Interviewer: The target is the sulfurtransferase TusA from Alphaproteobacteria: MKYAVENKEIILDTSGTECPIPVLKARKLSQNLKDGCIVKVIATDPLAEVDFKHYCEQSQYIYLDCKKEKEKFIIRYKFKKKSS

The starting nanobody, numbered sequentially along its chain, is: QVKLEESGGGLVQAGRSLRLSCAASEHLSSINAMGWFRQAPGKERESVAVIIISSGITSYADSVKGRFTISRDNAKKTLYLQMNSLKPEDTAVYYCAARRIGYGSKLSWGQGTQVTVSS

Backbone model:
């Protein structure tokens, strides 16, 4: 899985994919994340913002924000490792 | 595919309100997400408000937060957009969209309803 580190953020590019692929990529990425890191998702799916809000709620991650840049959504959330 | 029919658009003065409706061809329990999008002349279509049907989680464009409210009525198979404090910048064709539950499902789109806000 492709990702990059930029400005203390993990960048996950899901451009060109549609539900459920962006969230599936995020779930796979989570296997390698440290507690408290921030994930920056690049998405082109029109529903990506609400899908990631739902994903964060279900996973108990912290949804931060979403910004639209041209035809892309830039979504940020904070990863939280589960203790139990 | 889910068939969607929008209604409630029209010409309205700035500062007033409109409520858009989107009737779905099937019960909302088979739908994963629904939403409202809009497209003004010469601009790209943009998300206005979206809801995950099972959880009720919503998302709004920054430009409409605090003014627009998405809701639904399961019994009527209908999605709503309450648009308050309308501005000329809200002038656009408003589209309803829905995505069925299921892997690989794509958005279904309505034909759109025109909203025109005059100053």
């Amino acid at each position: 899985m492709k990702y990059a580190v930029e400005n203390k953020e993990i960048i996950l590019d899901t451009s060109g994919t549609e539900c459920p692929i962006p969230v599936l990529k995020a779930r796979k990425l989570s296997q390698n994340l440290k507690d408290g890191c921030i994930v920056k998702v690049i998405a082109t799916d029109p529903l990506a913002e609400v899908d990631f809000k739902h994903y964060c709620e279900q996973s108990q991650y912290i949804y931060l924000d979403c910004k639209k840049e041209k035809e892309k959504f830039i979504i940020r959330y904070k990863f939280k490792k589960k203790s139990s | 595919q889910v068939k969607l029919e929008e209604s409630g658009g029209g010409l309205v003065q700035a500062g007033r309100s409109l409520r858009l409706s989107c009737a779905a061809s099937e019960h909302l329990s088979s739908i994963n997400a629904m939403g409202w999008f809009r497209q003004a002349p010469g601009k790209e279509r943009e998300s206005v408000a979206v809801i995950i049907i099972s959880s009720g989680i919503t998302s709004y464009a920054d430009s409409v937060k605090g003014r627009f409210t998405i809701s639904r009525d399961n019994a009527k198979k209908t999605l709503y957009l309450q648009m308050n404090s309308l501005k000329p910048e809200d002038t656009a064709v408003y589209y309803c969209a829905a995505r069925r539950i299921g892997y690989g499902s794509k958005l279904s789109w309505g034909q759109g309803t025109q909203v025109t806000v005059s100053s």

Designer: Every structure and binding effect here is a computational prediction, not a measurement.

Interviewer: What happens with threonine in place of the nanobody's Val50, in CDR2, and phenylalanine in place of Leu107, in CDR3?

Designer: The pair is predicted to diminish binding. Neither this design nor the start has a reliable pose, so contacts can't explain why.

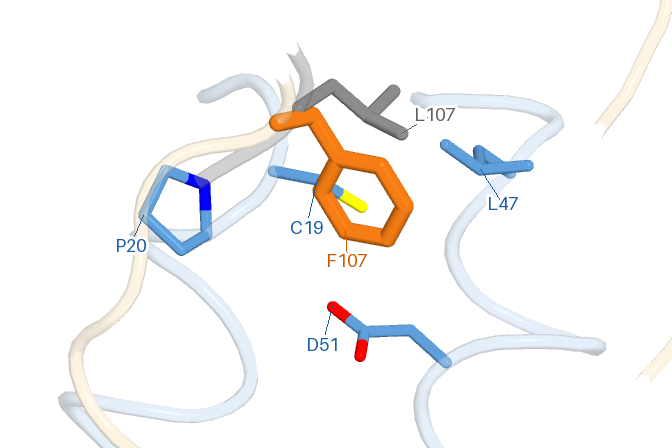
Phenylalanine replacing Leu107 near target Cys19, Pro20, Leu47 and Asp51, with the old binder overlaid on the new pose (old side chain gray, new orange, target residues blue). The close-ups each come from a single predicted structure, whose polar contacts are dashed; some don't hold up in repeat predictions, and the text doesn't count them.

Interviewer: And proline in place of Lys106 with tyrosine in place of Leu107?

Designer: That is a poorer predicted binder than the start, which remains the running best. Again, there is no dependable pose to interpret.

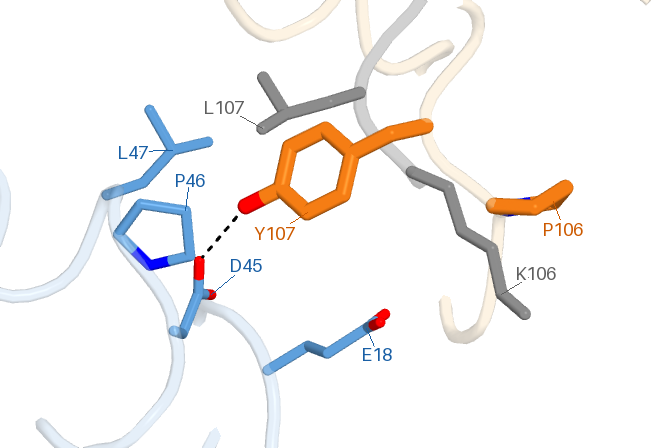
Proline replacing Lys106 and tyrosine replacing Leu107, near target Glu18, Asp45, Pro46 and Leu47.

Interviewer: What about tyrosine in place of Ile57, in CDR2?

Designer: Predicted affinity is higher, and this becomes the running best. A credible pose emerges, with the tyrosine against the target's helical residues Val50, Lys53, His54 and Glu57. Its broad ring plausibly covers the valine and the carbon stems of the charged side chains.

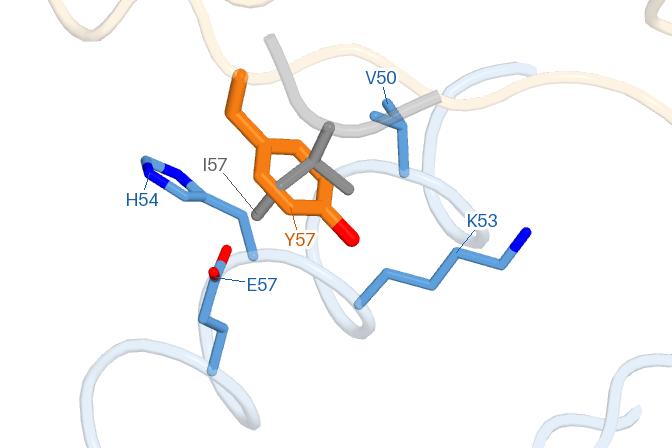
Tyrosine replacing Ile57, beside target Val50, Lys53, His54 and Glu57.

Interviewer: From there, valine in place of Tyr57 and arginine in place of Lys106?

Designer: The modelled interaction gets much weaker. Tyr57 lay along the helix and Lys106 formed a salt bridge with target Glu18, but now the pose is uncertain. Arginine keeps the charge, so I suspect the lost ring.

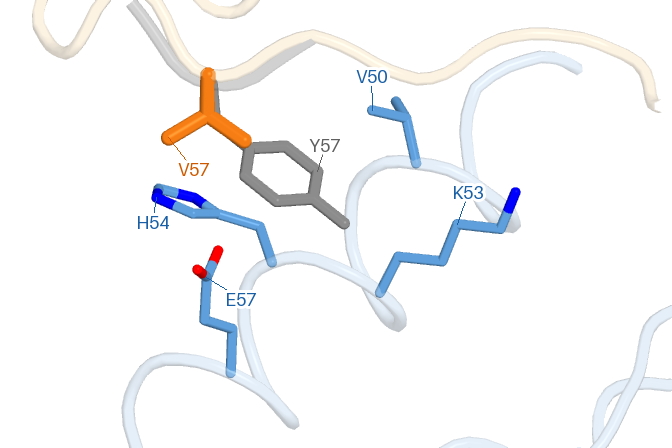
Valine replacing Tyr57, overlaid on the earlier pose near target Val50, Lys53, His54 and Glu57.

Interviewer: Suppose arginine in place of Lys106 comes with aspartate in place of Asn32, in CDR1?

Designer: Predicted binding is essentially unchanged, so neither is kept. Arginine preserves the bridge to target Glu18, and position 32 only grazes target Cys19 either way.

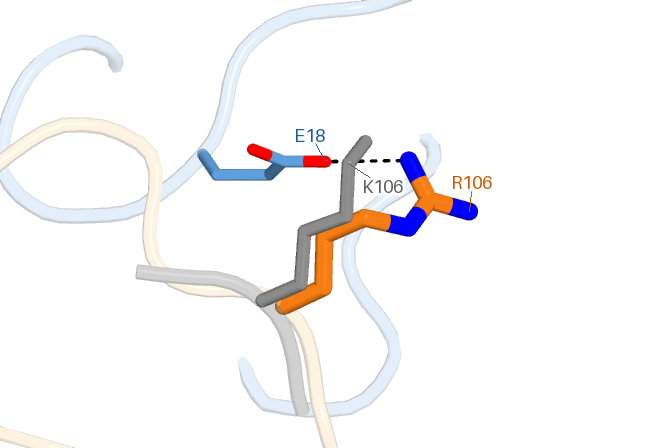
Arginine replacing Lys106, beside target Glu18.

Interviewer: How about tyrosines in place of both Arg99 and Ser105, in CDR3?

Designer: Predicted affinity is far lower, with no trustworthy pose. Ser105 only brushed target Glu18 and Cys19, whereas Arg99 rested against Cys19 and Leu47 and formed salt bridges with Asp45 and Asp51. Losing those bridges is the likelier cause, though the two replacements are confounded.

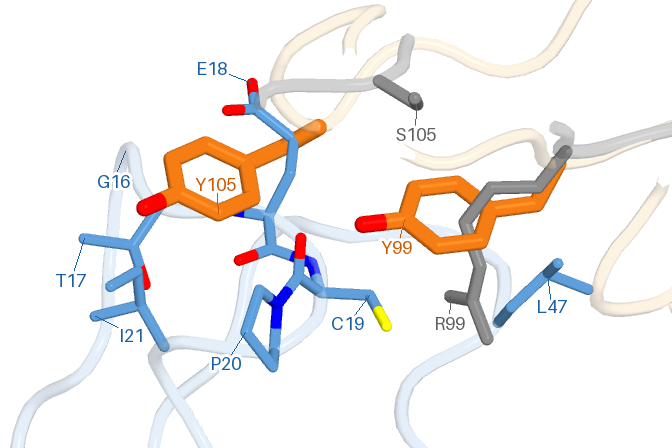
Tyrosines replacing Arg99 and Ser105, overlaid on the earlier pose near target Glu18, Cys19, Pro20 and Leu47.

Interviewer: And arginine in place of Lys106 alone?

Designer: The modelled interaction holds steady, and the running best stays. This time the bridge to target Glu18 fades to a faint contact, suggesting it matters little. That also points to valine as the trouble in the earlier pairing.

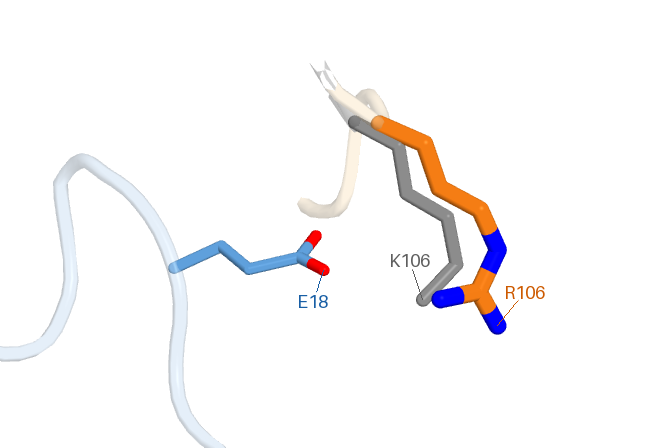
Arginine replacing Lys106, with target Glu18.

Interviewer: What of serine in place of Tyr57 and histidine in place of Ser105?

Designer: Together they are predicted to diminish binding. The pose becomes unreliable, perhaps because little serine cannot cover the target helix as tyrosine did. Ser105 had only marginal contacts to lose.

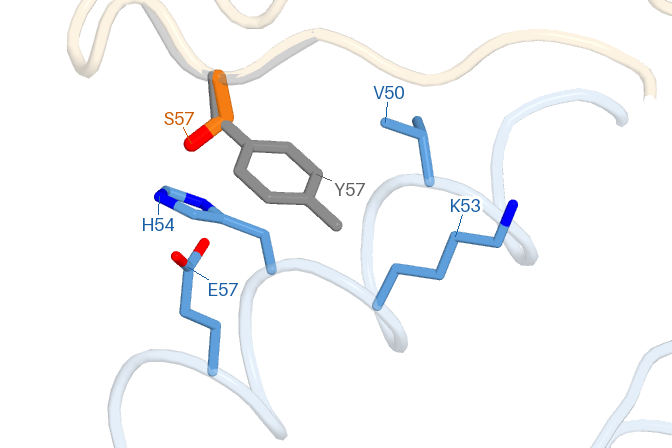
Serine replacing Tyr57, overlaid on the earlier pose near target Val50, Lys53, His54 and Glu57.

Interviewer: Then histidine in place of Ser105, with arginine in place of Tyr103, also in CDR3?

Designer: Predicted affinity is about level, and neither is carried forward. Tyr103 lay against target Pro20 and Ile21, while arginine keeps only Pro20. The histidine just skims target Glu18. Both positions seem tolerant.

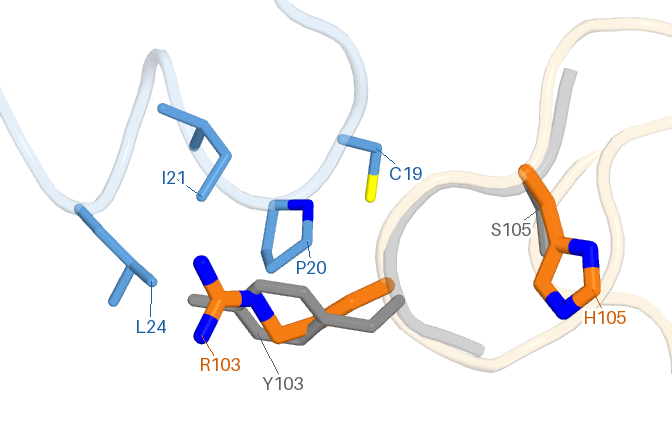
Arginine replacing Tyr103 and histidine replacing Ser105, near target Cys19, Pro20, Ile21 and Leu24.

Interviewer: What does phenylalanine in place of Leu107 do by itself?

Designer: It makes a much poorer predicted binder. Leucine nestled against target Pro46 and Leu47, and with phenylalanine no convincing pose remains. Both are hydrophobic, so the rigid ring may simply be the wrong shape.

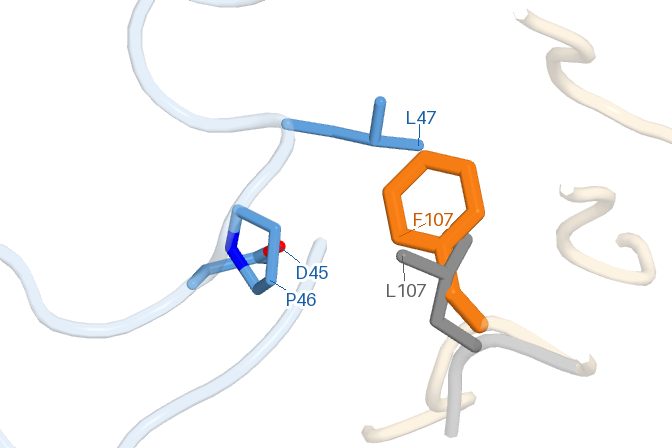
Phenylalanine replacing Leu107, overlaid on the earlier pose near target Asp45, Pro46 and Leu47.

Interviewer: And threonine in place of Ser55, in CDR2, with proline in place of Tyr103?

Designer: Predicted binding hardly moves, so the running best stands. Threonine retains serine's hydrogen bond to target His54 and adds some packing there, while proline leaves Ile21 and scarcely reaches Pro20. These effects could be small or could cancel.

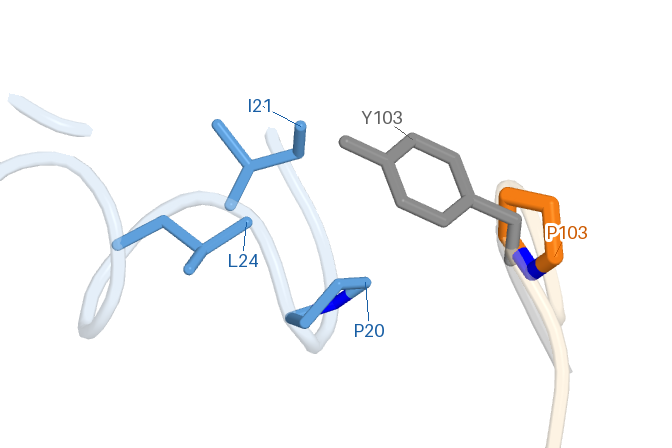
Proline replacing Tyr103, near target Pro20, Ile21 and Leu24.

Interviewer: How about valine in place of Tyr57 with glutamate in place of Tyr103?

Designer: The modelled interaction gets far weaker, and the pose is unresolved. The rings that covered the target helix and its Pro20 and Ile21 are both gone. Position 103 has tolerated other residues, so valine is the stronger suspect, though glutamate's charge could contribute.

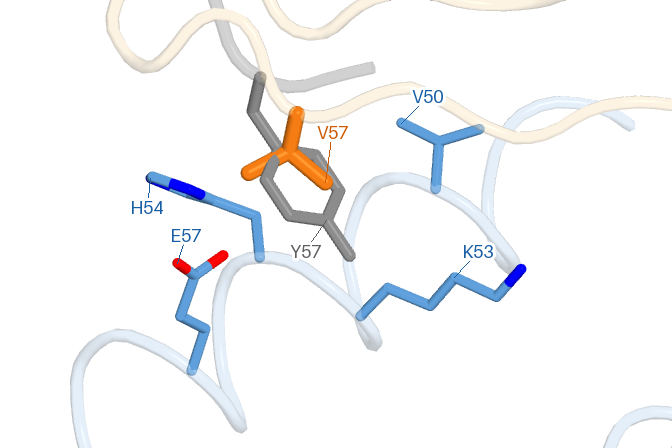
Valine replacing Tyr57, near target Val50, Lys53, His54 and Glu57.

Interviewer: What about glycine in place of Ile52, in CDR2, with arginine in place of Lys106?

Designer: This is predicted to boost binding, and both enter the running best. Ile52 pressed against target Val50 and His54, but glycine only grazes Val50, and Arg106 has no consistent contact. The pose shifts, bringing the nanobody's Ala33 onto target Leu47 and Val50. Its Tyr57 leaves target His54 and Glu57, and its Glu44 loses a salt bridge to target Lys68 and approaches the like-charged Glu71. Since arginine alone was neutral, glycine likely drives the gain, perhaps by making room for the nanobody to settle differently.

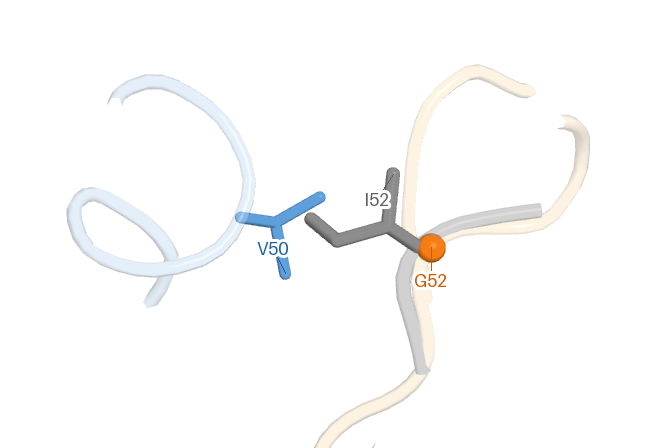
Glycine replacing Ile52 near target Val50, with the old binder overlaid on the new pose.

Interviewer: On that background, tyrosine in place of Arg99?

Designer: Predicted affinity is much lower, with no reliable pose. This isolates the arginine, which still bridged target Asp45 and Asp51 and lay against Cys19 and Leu47. Tyrosine can pack, but offers the aspartates no positive charge.

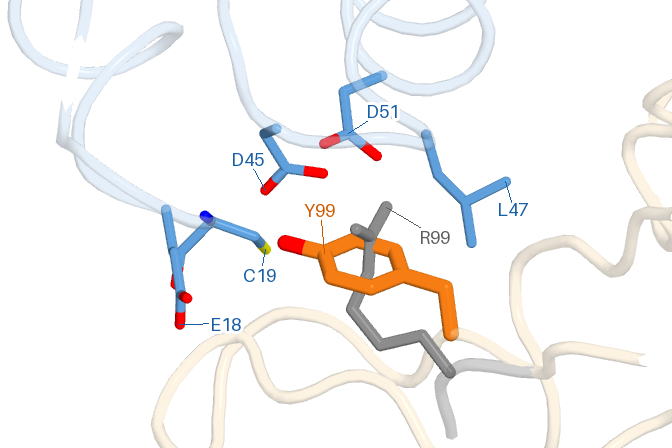
Tyrosine replacing Arg99, overlaid on the earlier pose near target Cys19, Asp45, Leu47 and Asp51.

Interviewer: And valine in place of Tyr57 here?

Designer: It is a far better predicted binder and becomes the running best. Tyrosine had been hydrogen bonding to target Glu49 and Tyr63 and touching Val50 and Lys53. The pose shifts again, and valine sits against target Val50, Lys53, His54 and Glu57. The nanobody's Arg45 gains a backbone hydrogen bond to target Lys68, its Ser47 bonds to Glu49, and its Ser55 packs against His54. Its Ala33 leaves target Val50, and its Glu44 moves away from Glu71, probably easing repulsion.

Only Gly52 separates this from the earlier design with Val57 and Arg106. I infer that the smaller valine fits the helix once the bulk at 52 is gone.

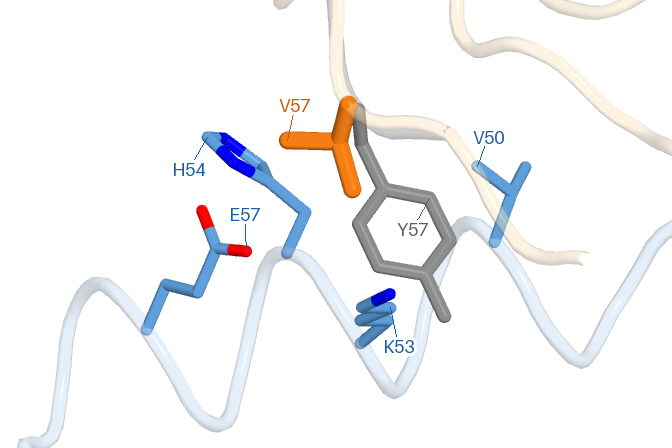
Valine replacing Tyr57 near target Val50, Lys53, His54 and Glu57, with the old binder overlaid on the new pose.

Interviewer: What about tryptophan in place of Arg99?

Designer: That is predicted to diminish binding sharply, and it isn't kept. Arginine's bridges to target Asp45 and Asp51 give way to an uncertain pose. Like tyrosine, tryptophan is bulky and uncharged, and apparently cannot serve that acidic pair.

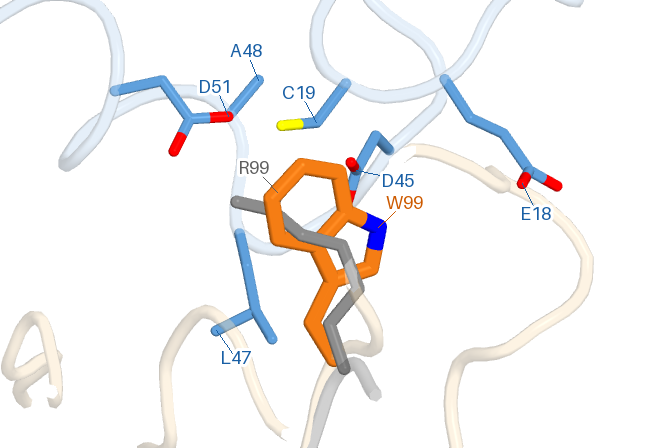
Tryptophan replacing Arg99, overlaid on the earlier pose near target Cys19, Asp45, Leu47 and Asp51.

Interviewer: Which design is best overall?

Designer: The one with glycine in place of Ile52, valine in place of Ile57 and arginine in place of Lys106. Its predicted affinity is far higher than the start's, though confidence in the interface is only moderate.

Its sequence is: QVKLEESGGGLVQAGRSLRLSCAASEHLSSINAMGWFRQAPGKERESVAVIGISSGVTSYADSVKGRFTISRDNAKKTLYLQMNSLKPEDTAVYYCAARRIGYGSRLSWGQGTQVTVSS

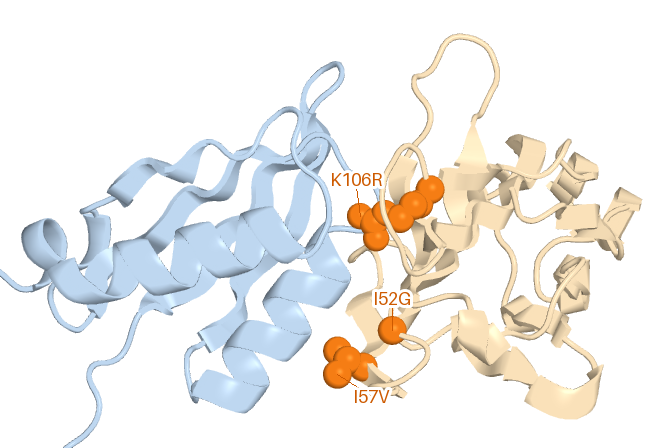
The whole final complex, with the target pale blue, the binder pale orange and side chains that differ from the start as orange spheres.

Interviewer: So what does this target want from a binder?

Designer: The predictions favor arginine at nanobody position 99, pairing with target Asp45 and Asp51. Target Pro46 and Leu47 take hydrophobic cover, shared among the nanobody's Ala33, Phe37, Val50, Leu107 and Trp109. Target Glu49 takes hydrogen bonds from the nanobody's Ser47 and Ser59.

Against the target helix from Val50 to Glu57, the favored combination is glycine at nanobody position 52 and compact valine at 57. Those positions need choosing together, since tyrosine is preferred at 57 while Ile52 remains. Nanobody positions 32, 103, 105 and 106 look more forgiving. The predictions argue against aromatic rings at 99 or 107, and against shrinking 57 without making room at 52.